# Antibody Fv variants against Immunity protein 53

The target was Immunity protein 53 from Bacillales.

Target sequence: MRKYVKLEVPEVNIHPLRITEGWKVNYNNFFEIDPRNLEPDDDCWFMFTESLLQLYHEKSSITLDLGWNLDISPDGNYLVWIIKNMDWENPIHEFTSDNYKKVIEYIEFHLKQITFTW

Starting Fv: VH: EVQLVQSGAEVKKPGESLKISCKGSGYKFLFFNVGWVRQMPGKGLEWMGDINPISGFATYSEKFKVQVTISADKSISTAYLQWSSLKASDTAMYYCARYPLKRSEDDELQQTYWGQGTLVTVSS VL: DIVMTQTPLSLSVTPGQPASISCRSSQSVLSSFGKLYLHWYLQKPGQSPQLLIYKASNRASGVPDRFSGSGSGTDFTLKISRVEAEDVGVYYCSQEFLLPYTFGQGTKVEIK

This is the structural model for those sequences.
């Protein structure tokens, strides 16, 4: 059995993304946690999973998907995929980073770009 | 030791409200999504939706999105499925399930566990 | 939605004989991380579903080795090398790759 350091109920909020018009939130589990600030044995790593954020822009049939590529592992990275027409095998954009701020900037740039293009 | 214990069977009339529960024990409730699955009499399994108990975000199959509300009370490790106005077509068995951490290296965290089911009967 | 199609929908098997159930998805269930999020569940008469096979080929805890899963892309197979009386029930494949998660129609396995 895995042994955890005592984790109290997290006092962590969802990151307040600037979601532009036309985007539907399919789910949002993207917390205000910077992985660079976590020790390897921090129980907050349980919040770093494949399914962090998924947004859908109906007019363009574009999905923006954010996940962590190694569930609960400090050795992972954020992975952002931008998918058109549900073609998950051929993403139109892909971005990988362990940098929380860069991921936010990347997501918000594409949300805005797609809103004003489509 | 992972257990999901659901509330008991319900007999209701059309138009009544209902909230059924699913209490998790033997694991860290906050770290796993809890989903709800419907099985109509003599029929197959239908995924209705799930909830992340930390964020409180519920996701729904489109079929059920306006039919039910999924919620959780993390202080008592319990997820809920709720109708504001039952219909006869809501007569079914309802299961909760603890969904896995998909990319975990730990085999036990990759297992799906099911509740015993709650039979809901809606008749006039 | 990803449509999961099982064949056959019903199967009568002589005890001790093999059985095979096919599951086809309407699109790939292969994640960007190289994992197949295709699972098999068994629902025995009067019971809750129970996990048999996860990620296409991994047996769940306590599942006998006569059960095996295989496949890739969109085509998956559950095999039972020697069907026993306790194996009766309805077998479901399920994709847990994209929301909404979906199940196949189920395959009822009976002893002949």
């Amino acid at each position: 059995m895995r042994k955890y350091v005592k984790l109290e109920v997290p006092e962590v909020n969802i990151h307040p993304l600037r979601i532009t018009e036309g985007w539907k939130v399919n789910y949002n589990n993207f917390f205000e946690i910077d992985p660079r600030n976590l020790e390897p044995d921090d129980d907050c790593w349980f919040m770093f999973t494949e399914s962090l954020l998924q947004l859908y822009h109906e007019k363009s049939s574009i999905t923006l998907d954010l996940g962590w590529n190694l569930d609960i592992s400090p050795d992972g990275n954020y992975l952002v995929w931008i998918i058109k027409n549900m073609d998950w095998e051929n993403p139109i954009h892909e971005f990988t980073s362990d940098n929380y701020k860069k991921v936010i900037e990347y997501i918000e740039f594409h949300l805005k770009q797609i809103t004003f293009t489509w | 030791e992972v257990q999901l214990v659901q509330s008991g069977a319900e007999v209701k009339k059309p138009g009544e409200s209902l909230k059924i529960s699913c209490k998790g024990s033997g694991y860290k409730f906050l770290f796993f999504n809890v989903g709800w699955v419907r099985q109509m009499p003599g029929k197959g399994l239908e995924w209705m939706g799930d909830i992340n108990p930390i964020s409180g975000f519920a996701t729904y199959s489109e079929k059920f999105k306006v039919q039910v509300t999924i919620s959780a009370d993390k202080s008592i490790s319990t997820a809920y499925l709720q109708w504001s106005s039952l219909k006869a077509s809501d007569t079914a068995m309802y299961y909760c399930a603890r969904y896995p951490l998909k990319r975990s290296e730990d085999d036990e965290l990759q297992q799906t566990y099911w509740g015993q089911g709650t039979l809901v009967t809606v008749s006039s | 939605d990803i449509v999961m199609t099982q064949t056959p929908l019903s199967l009568s098997v002589t005890p001790g004989q093999p059985a095979s159930i096919s599951c086809r998805s309407s699109q790939s269930v292969l994640s960007s991380f190289g994992k197949l999020y295709l699972h098999w569940y068994l629902q025995k008469p009067g019971q809750s579903p129970q996990l048999l096979i996860y990620k296409a080929s991994n047996r769940a805890s306590g599942v006998p080795d006569r059960f095996s899963g295989s496949g890739s892309g969109t085509d998956f197979t559950l095999k039972i090398s020697r069907v026993e009386a306790e194996d009766v029930g309805v077998y479901y494949c399920s994709q847990e790759f994209l929301l909404p998660y979906t199940f196949g129609q189920g395959t009822k396995v009976e002893i002949k």

Nothing was tested at the bench, so all structures and effects on binding are a model's predictions.

## HC CDR2 and the CDR1 loops

The first candidate put tyrosine in place of Asn52 of the heavy chain (HC; the light chain is LC, and each is numbered sequentially). The asparagine had lain against target Asn29 and hydrogen-bonded to it. This variant was predicted to bind far better and became the running best. Tyrosine stayed against target Asn29 without the hydrogen bond, while HC Phe31 gained contact with target Met47, and HC Phe32 with target Phe46. The larger ring probably helped settle the neighboring loop onto that hydrophobic patch.

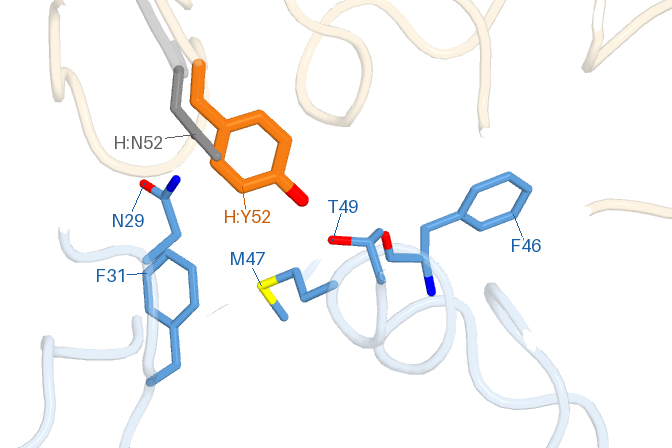
Tyrosine (orange) in place of HC Asn52 (gray), with target Asn29, Phe46 and Met47 among the residues in blue. Here and below, any dashes link polar atoms that lie close in one sampled model; the text follows the consensus of the predictions, so the two can differ.

Next came arginine in place of LC Tyr37, which had touched and hydrogen-bonded to target Glu50. Predicted binding was about the same, so tyrosine stayed. Arginine formed a salt bridge with the glutamate, apparently an even trade, perhaps because charged groups must give up bound water to pair.

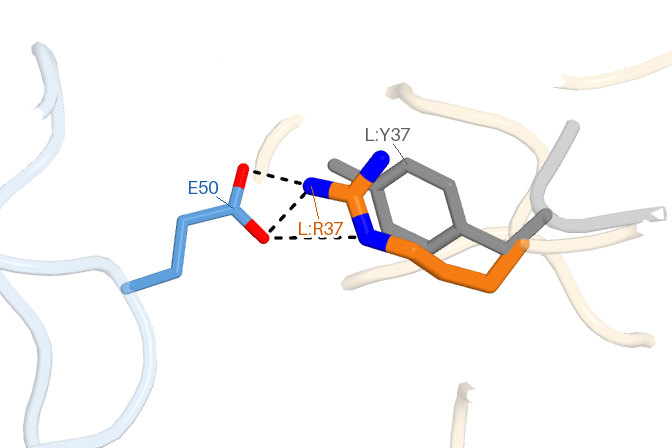
Arginine in place of LC Tyr37, beside target Glu50.

The third candidate combined glutamine in place of HC Lys28 with phenylalanine in place of HC Ser55. The lysine had formed a salt bridge with target Asp43 and leaned on target Phe46; the serine had hydrogen-bonded to target Asn29 and touched target Phe31. The calculation strongly disfavored the pair. No reliable bound structure emerged, so the lost charge pair and crowding at HC position 55 were only possible causes.

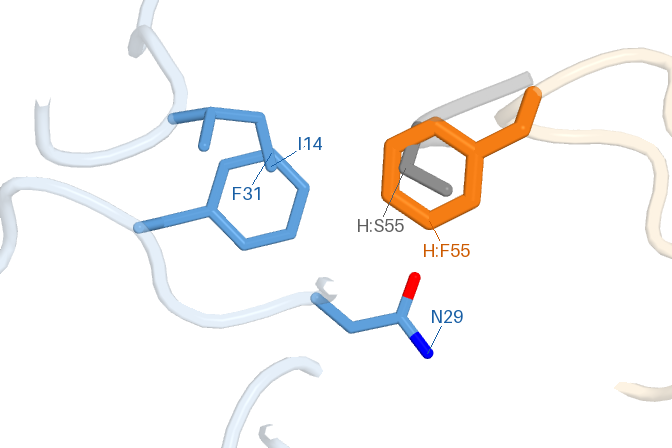
Phenylalanine in place of HC Ser55, with target Ile14, Asn29 and Phe31.

The same contacts were at stake with methionine in place of HC Lys28 and tyrosine in place of HC Ser55. This candidate was predicted to bind far more weakly than the running best, and it could not be placed on the target with confidence. It again removed a charge and swapped a small side chain for a ring, leaving the two effects unseparated.

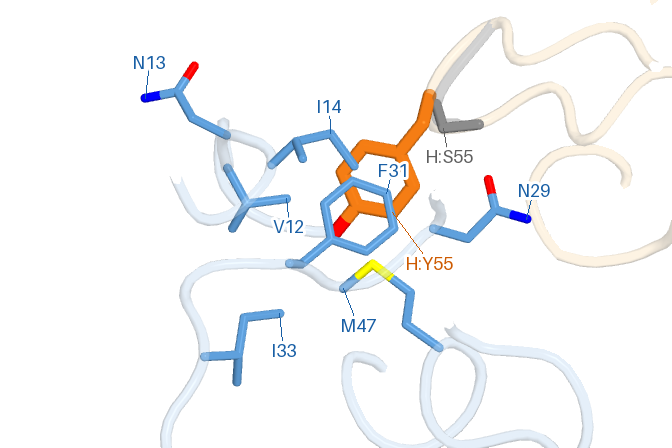
Tyrosine in place of HC Ser55, overlaid on the earlier design's pose, with target Ile14, Asn29, Phe31 and Met47.

Tyrosine in place of LC Phe33 added a hydroxyl to a ring that rested on target Asn69 and Leu79. The calculation showed no real preference, and the running best stood. The new ring met the same residues, suggesting that the hydroxyl fitted but had little to do.

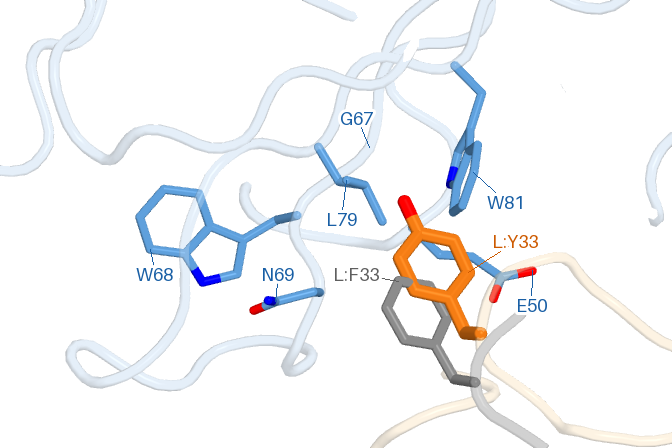
Tyrosine in place of LC Phe33, with target Glu50, Asn69, Leu79 and Trp81.

## HC CDR2 and LC CDR3

Another candidate had aspartate in place of HC Phe57, whose ring covered Val25, Asn26 and Tyr27 on a target strand. It was predicted to bind worse and was dropped. Aspartate only grazed target Asn28. New contacts appeared elsewhere, including HC Tyr52 with target Phe31 and HC Ile54 with target Pro10, but they seemingly could not make up for a broad aromatic face lying along the strand.

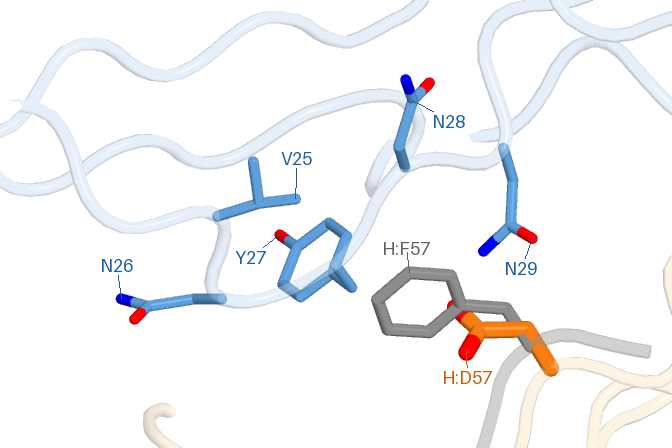
Aspartate in place of HC Phe57, alongside target Val25 through Asn29.

Serine in place of HC Tyr52 was then paired with glutamate in place of LC Leu98. The tyrosine had contacted target Asn29, and the leucine target Trp88. Predicted binding was far worse, with no trustworthy complex to inspect. Serine may have given up the packing that came with tyrosine, and glutamate may have been a poor partner for a tryptophan ring, but neither mutation was tried alone.

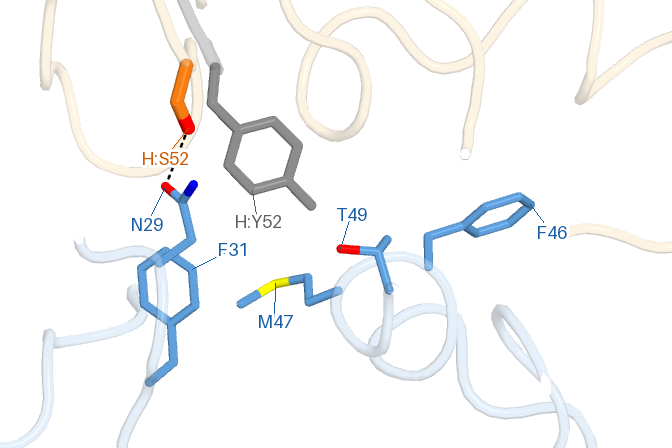
Serine in place of HC Tyr52, with target Asn29, Phe31, Phe46 and Met47.

Valine in place of LC Leu99 shortened a side chain that reached target Tyr27. The calculation disfavored it, and leucine was retained. Valine made no consistent contact with the target. Its shorter reach, or the effect of its beta branch on the loop, could have mattered, though the contacts alone did not establish a cause.

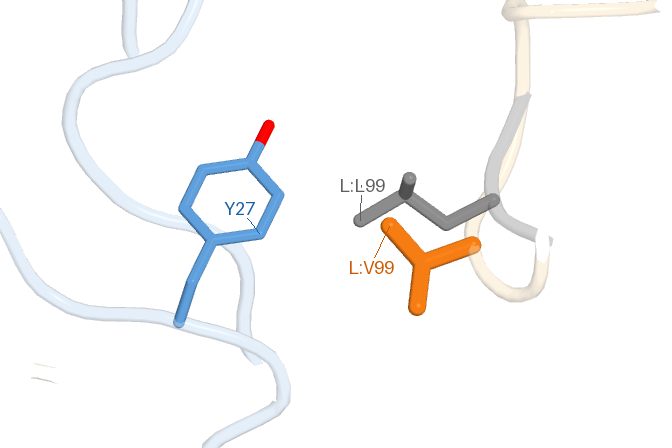
Valine in place of LC Leu99, near target Tyr27.

## The target's Glu50 region and Asn26 strand

In HC CDR3, a candidate carried asparagine in place of Arg103. The arginine had stretched across target Glu50, Asn69 and Asp71, forming a salt bridge with the first and a hydrogen bond to the backbone of the second, while its own backbone bonded to the third. The mutation was strongly favored by the calculation and joined HC Tyr52 in the running best.

Asparagine hydrogen-bonded to target Glu50, kept the contacts with target Asp71 and added a backbone-to-backbone bond there. LC Ser28 also came against target Glu89. A compact, neutral side chain probably let the loop sit more snugly, and with HC Lys102 pairing with target Glu50, a second positive charge may have been unnecessary.

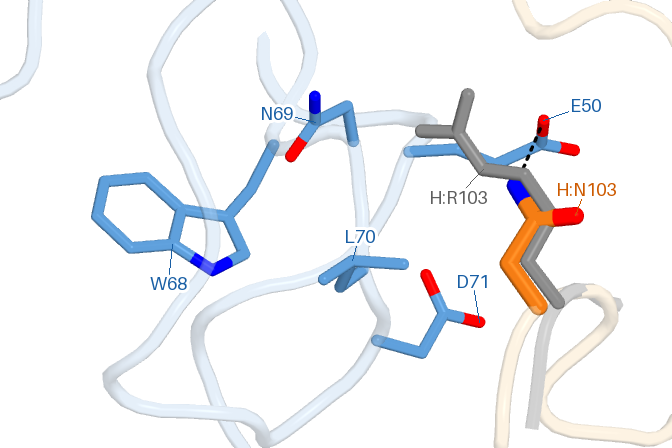
Asparagine in place of HC Arg103, with target Glu50, Asn69 and Asp71.

Tyrosine in place of LC Phe33 was tried again on this background, where the phenylalanine touched target Glu50, Gly67, Trp68, Asn69 and Leu79. Predicted binding hardly moved, and the mutation was not kept. The ring lost touch with target Gly67 and Trp68. Elsewhere, LC Ser32 gained a hydrogen bond to the backbone of target Trp88, while HC Lys102 lost its salt bridge and LC Ser28 its contact with target Glu89. These shifts may have cancelled out.

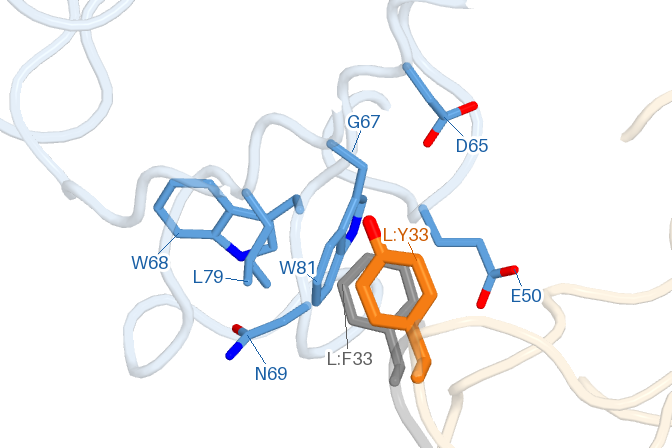
Tyrosine in place of LC Phe33, with target Glu50, Gly67, Trp68, Asn69 and Leu79.

Alanine in place of HC Thr59 trimmed a CDR2 residue that only brushed target Asn26 and Tyr27. The candidate was predicted to bind about as well, leaving the running best unchanged. Alanine still skimmed target Asn26, so the threonine had probably contributed little. The HC Lys102 salt bridge disappeared here too, without an evident cost.

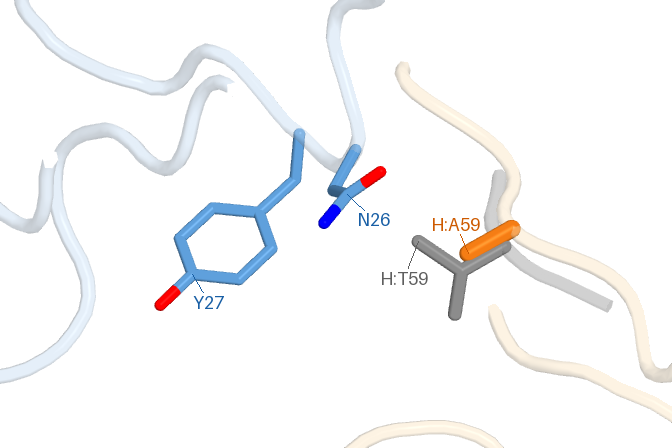
Alanine in place of HC Thr59, near target Asn26 and Tyr27.

The next candidate had lysine in place of LC Ser32 and tyrosine in place of LC Phe33. The serine had touched target Trp81, and the phenylalanine target Glu50, Leu79 and Gly67 through Asn69. The pair was predicted to bind more tightly, and both mutations entered the running best.

Lysine lay along target Leu79 and Trp81 and formed a salt bridge with target Asp65. Tyrosine kept the ring's contacts and hydrogen-bonded to the backbone of target Glu50. HC Asn103 moved its hydrogen bond from target Glu50 to target Asn69, and LC Tyr37 lost its bond to the glutamate. Since tyrosine alone had made no difference, the gain likely came from lysine, by itself or together with tyrosine. Its hydrocarbon stem and charged tip suited a hydrophobic patch bordered by an acid.

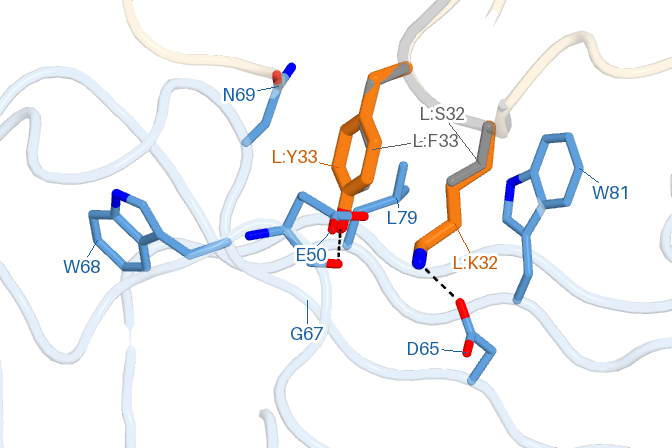
Lysine in place of LC Ser32 and tyrosine in place of LC Phe33, with target Glu50, Asp65, Leu79 and Trp81.

## LC CDR1 and HC CDR2

Leucine in place of HC Ser55 came together with glutamate in place of LC Ser28. The HC serine had hydrogen-bonded to target Asn29, and the LC serine had rested against target Glu89. This candidate was predicted to bind much more weakly. Leucine touched target Ile14, Asn29 and Phe31 but could not supply the hydrogen bond, and HC Phe57 lost its hold on target Asn26 and Tyr27. The new glutamate sat close to the like charge of target Glu89. Disturbed packing, repulsion or both could have been responsible.

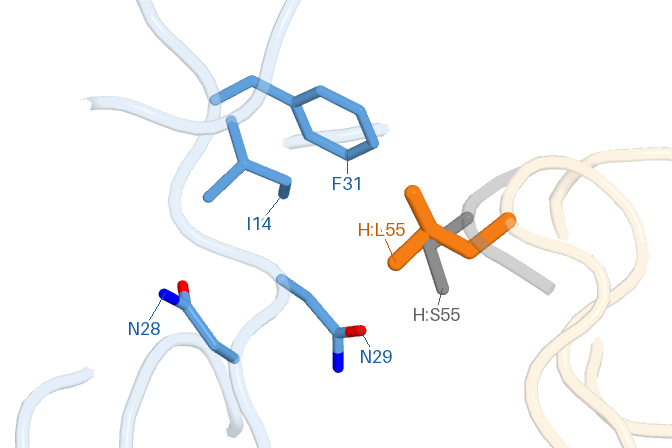
Leucine in place of HC Ser55, with target Ile14, Asn29 and Phe31.

Arginine in place of LC Lys32 was combined with histidine in place of LC Tyr33. The lysine had paired with target Asp65, while the tyrosine had covered the adjoining surface and bonded to the backbone of target Glu50. The calculation disfavored the change. Arginine preserved the lysine's salt bridge and packing and took over that backbone bond, but histidine touched only target Asn69. HC Asn103 also lost its backbone-to-backbone bond with target Asp71. The smaller, more polar ring was a plausible cause, although it was not tested separately.

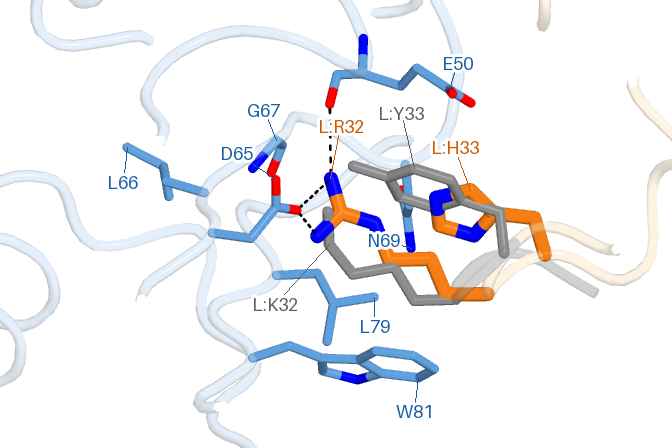
Arginine in place of LC Lys32 and histidine in place of LC Tyr33, with target Glu50, Asp65, Asn69 and Trp81.

## The CDR3 loops

Methionine in place of LC Leu99 revisited the contact with target Tyr27. Predicted binding was essentially unchanged, and leucine stayed. Like valine, methionine made no lasting target contact, so losing that contact could not by itself explain why valine had been disfavored.

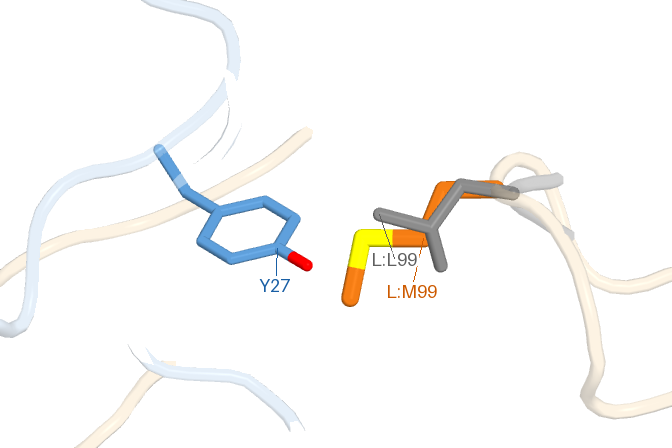
Methionine in place of LC Leu99, near target Tyr27.

Leucine in place of HC Asn103 altered a residue that touched target Glu50, hydrogen-bonded to target Asn69 and held target Asp71 through its backbone. The calculation rated the two about equally, so asparagine remained. Leucine lay against target Glu50 and Asn69 through Asp71, keeping a bond from its backbone to the aspartate, though not the backbone-to-backbone one. Packing may have offset the lost polar contacts, suggesting that modest size and no charge mattered more here than the amide itself.

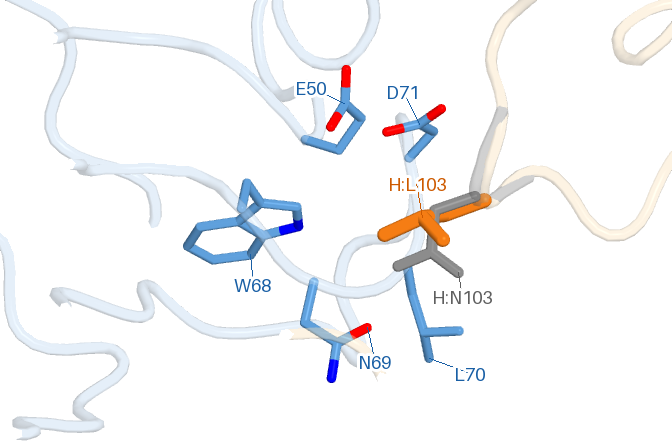
Leucine in place of HC Asn103, with target Glu50, Asn69, Leu70 and Asp71.

## The whole interface

The best design overall carried HC Tyr52, HC Asn103, LC Lys32 and LC Tyr33. It was predicted to bind far better than the starting Fv, and its interface was modelled with confidence.

Final Fv: VH: EVQLVQSGAEVKKPGESLKISCKGSGYKFLFFNVGWVRQMPGKGLEWMGDIYPISGFATYSEKFKVQVTISADKSISTAYLQWSSLKASDTAMYYCARYPLKNSEDDELQQTYWGQGTLVTVSS VL: DIVMTQTPLSLSVTPGQPASISCRSSQSVLSKYGKLYLHWYLQKPGQSPQLLIYKASNRASGVPDRFSGSGSGTDFTLKISRVEAEDVGVYYCSQEFLLPYTFGQGTKVEIK

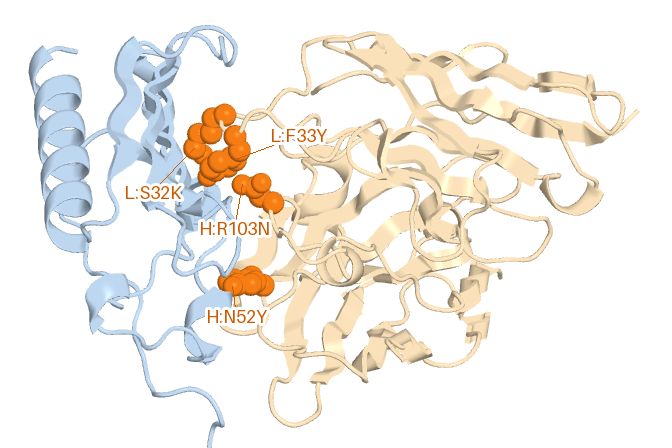
The final complex, with the target pale blue, the Fv pale orange and the side chains that differ from the start as orange spheres.

The predictions most clearly favored tyrosine at HC 52, against target Asn29, and a medium-sized neutral residue at HC 103, with its backbone bonded to target Asp71. They also favored a long, positive side chain at LC 32, reaching over target Leu79 and Trp81 to Asp65, in company with tyrosine at LC 33. At HC 57 they preferred an aromatic ring to a short acid along the target strand. Hydrophobic contacts with target Phe46, Met47 and Trp88 rounded out the modelled interface, though the binder residues making them were never changed singly.

The calculation argued against arginine at HC 103 and valine at LC 99, where leucine or methionine served. On less certain evidence, from paired mutations only, it favored keeping a small hydrogen-bonding residue at HC 55 and a positive charge at HC 28, and avoiding histidine at LC 33 and acids at LC 28 and LC 98, which faced target Glu89 and Trp88.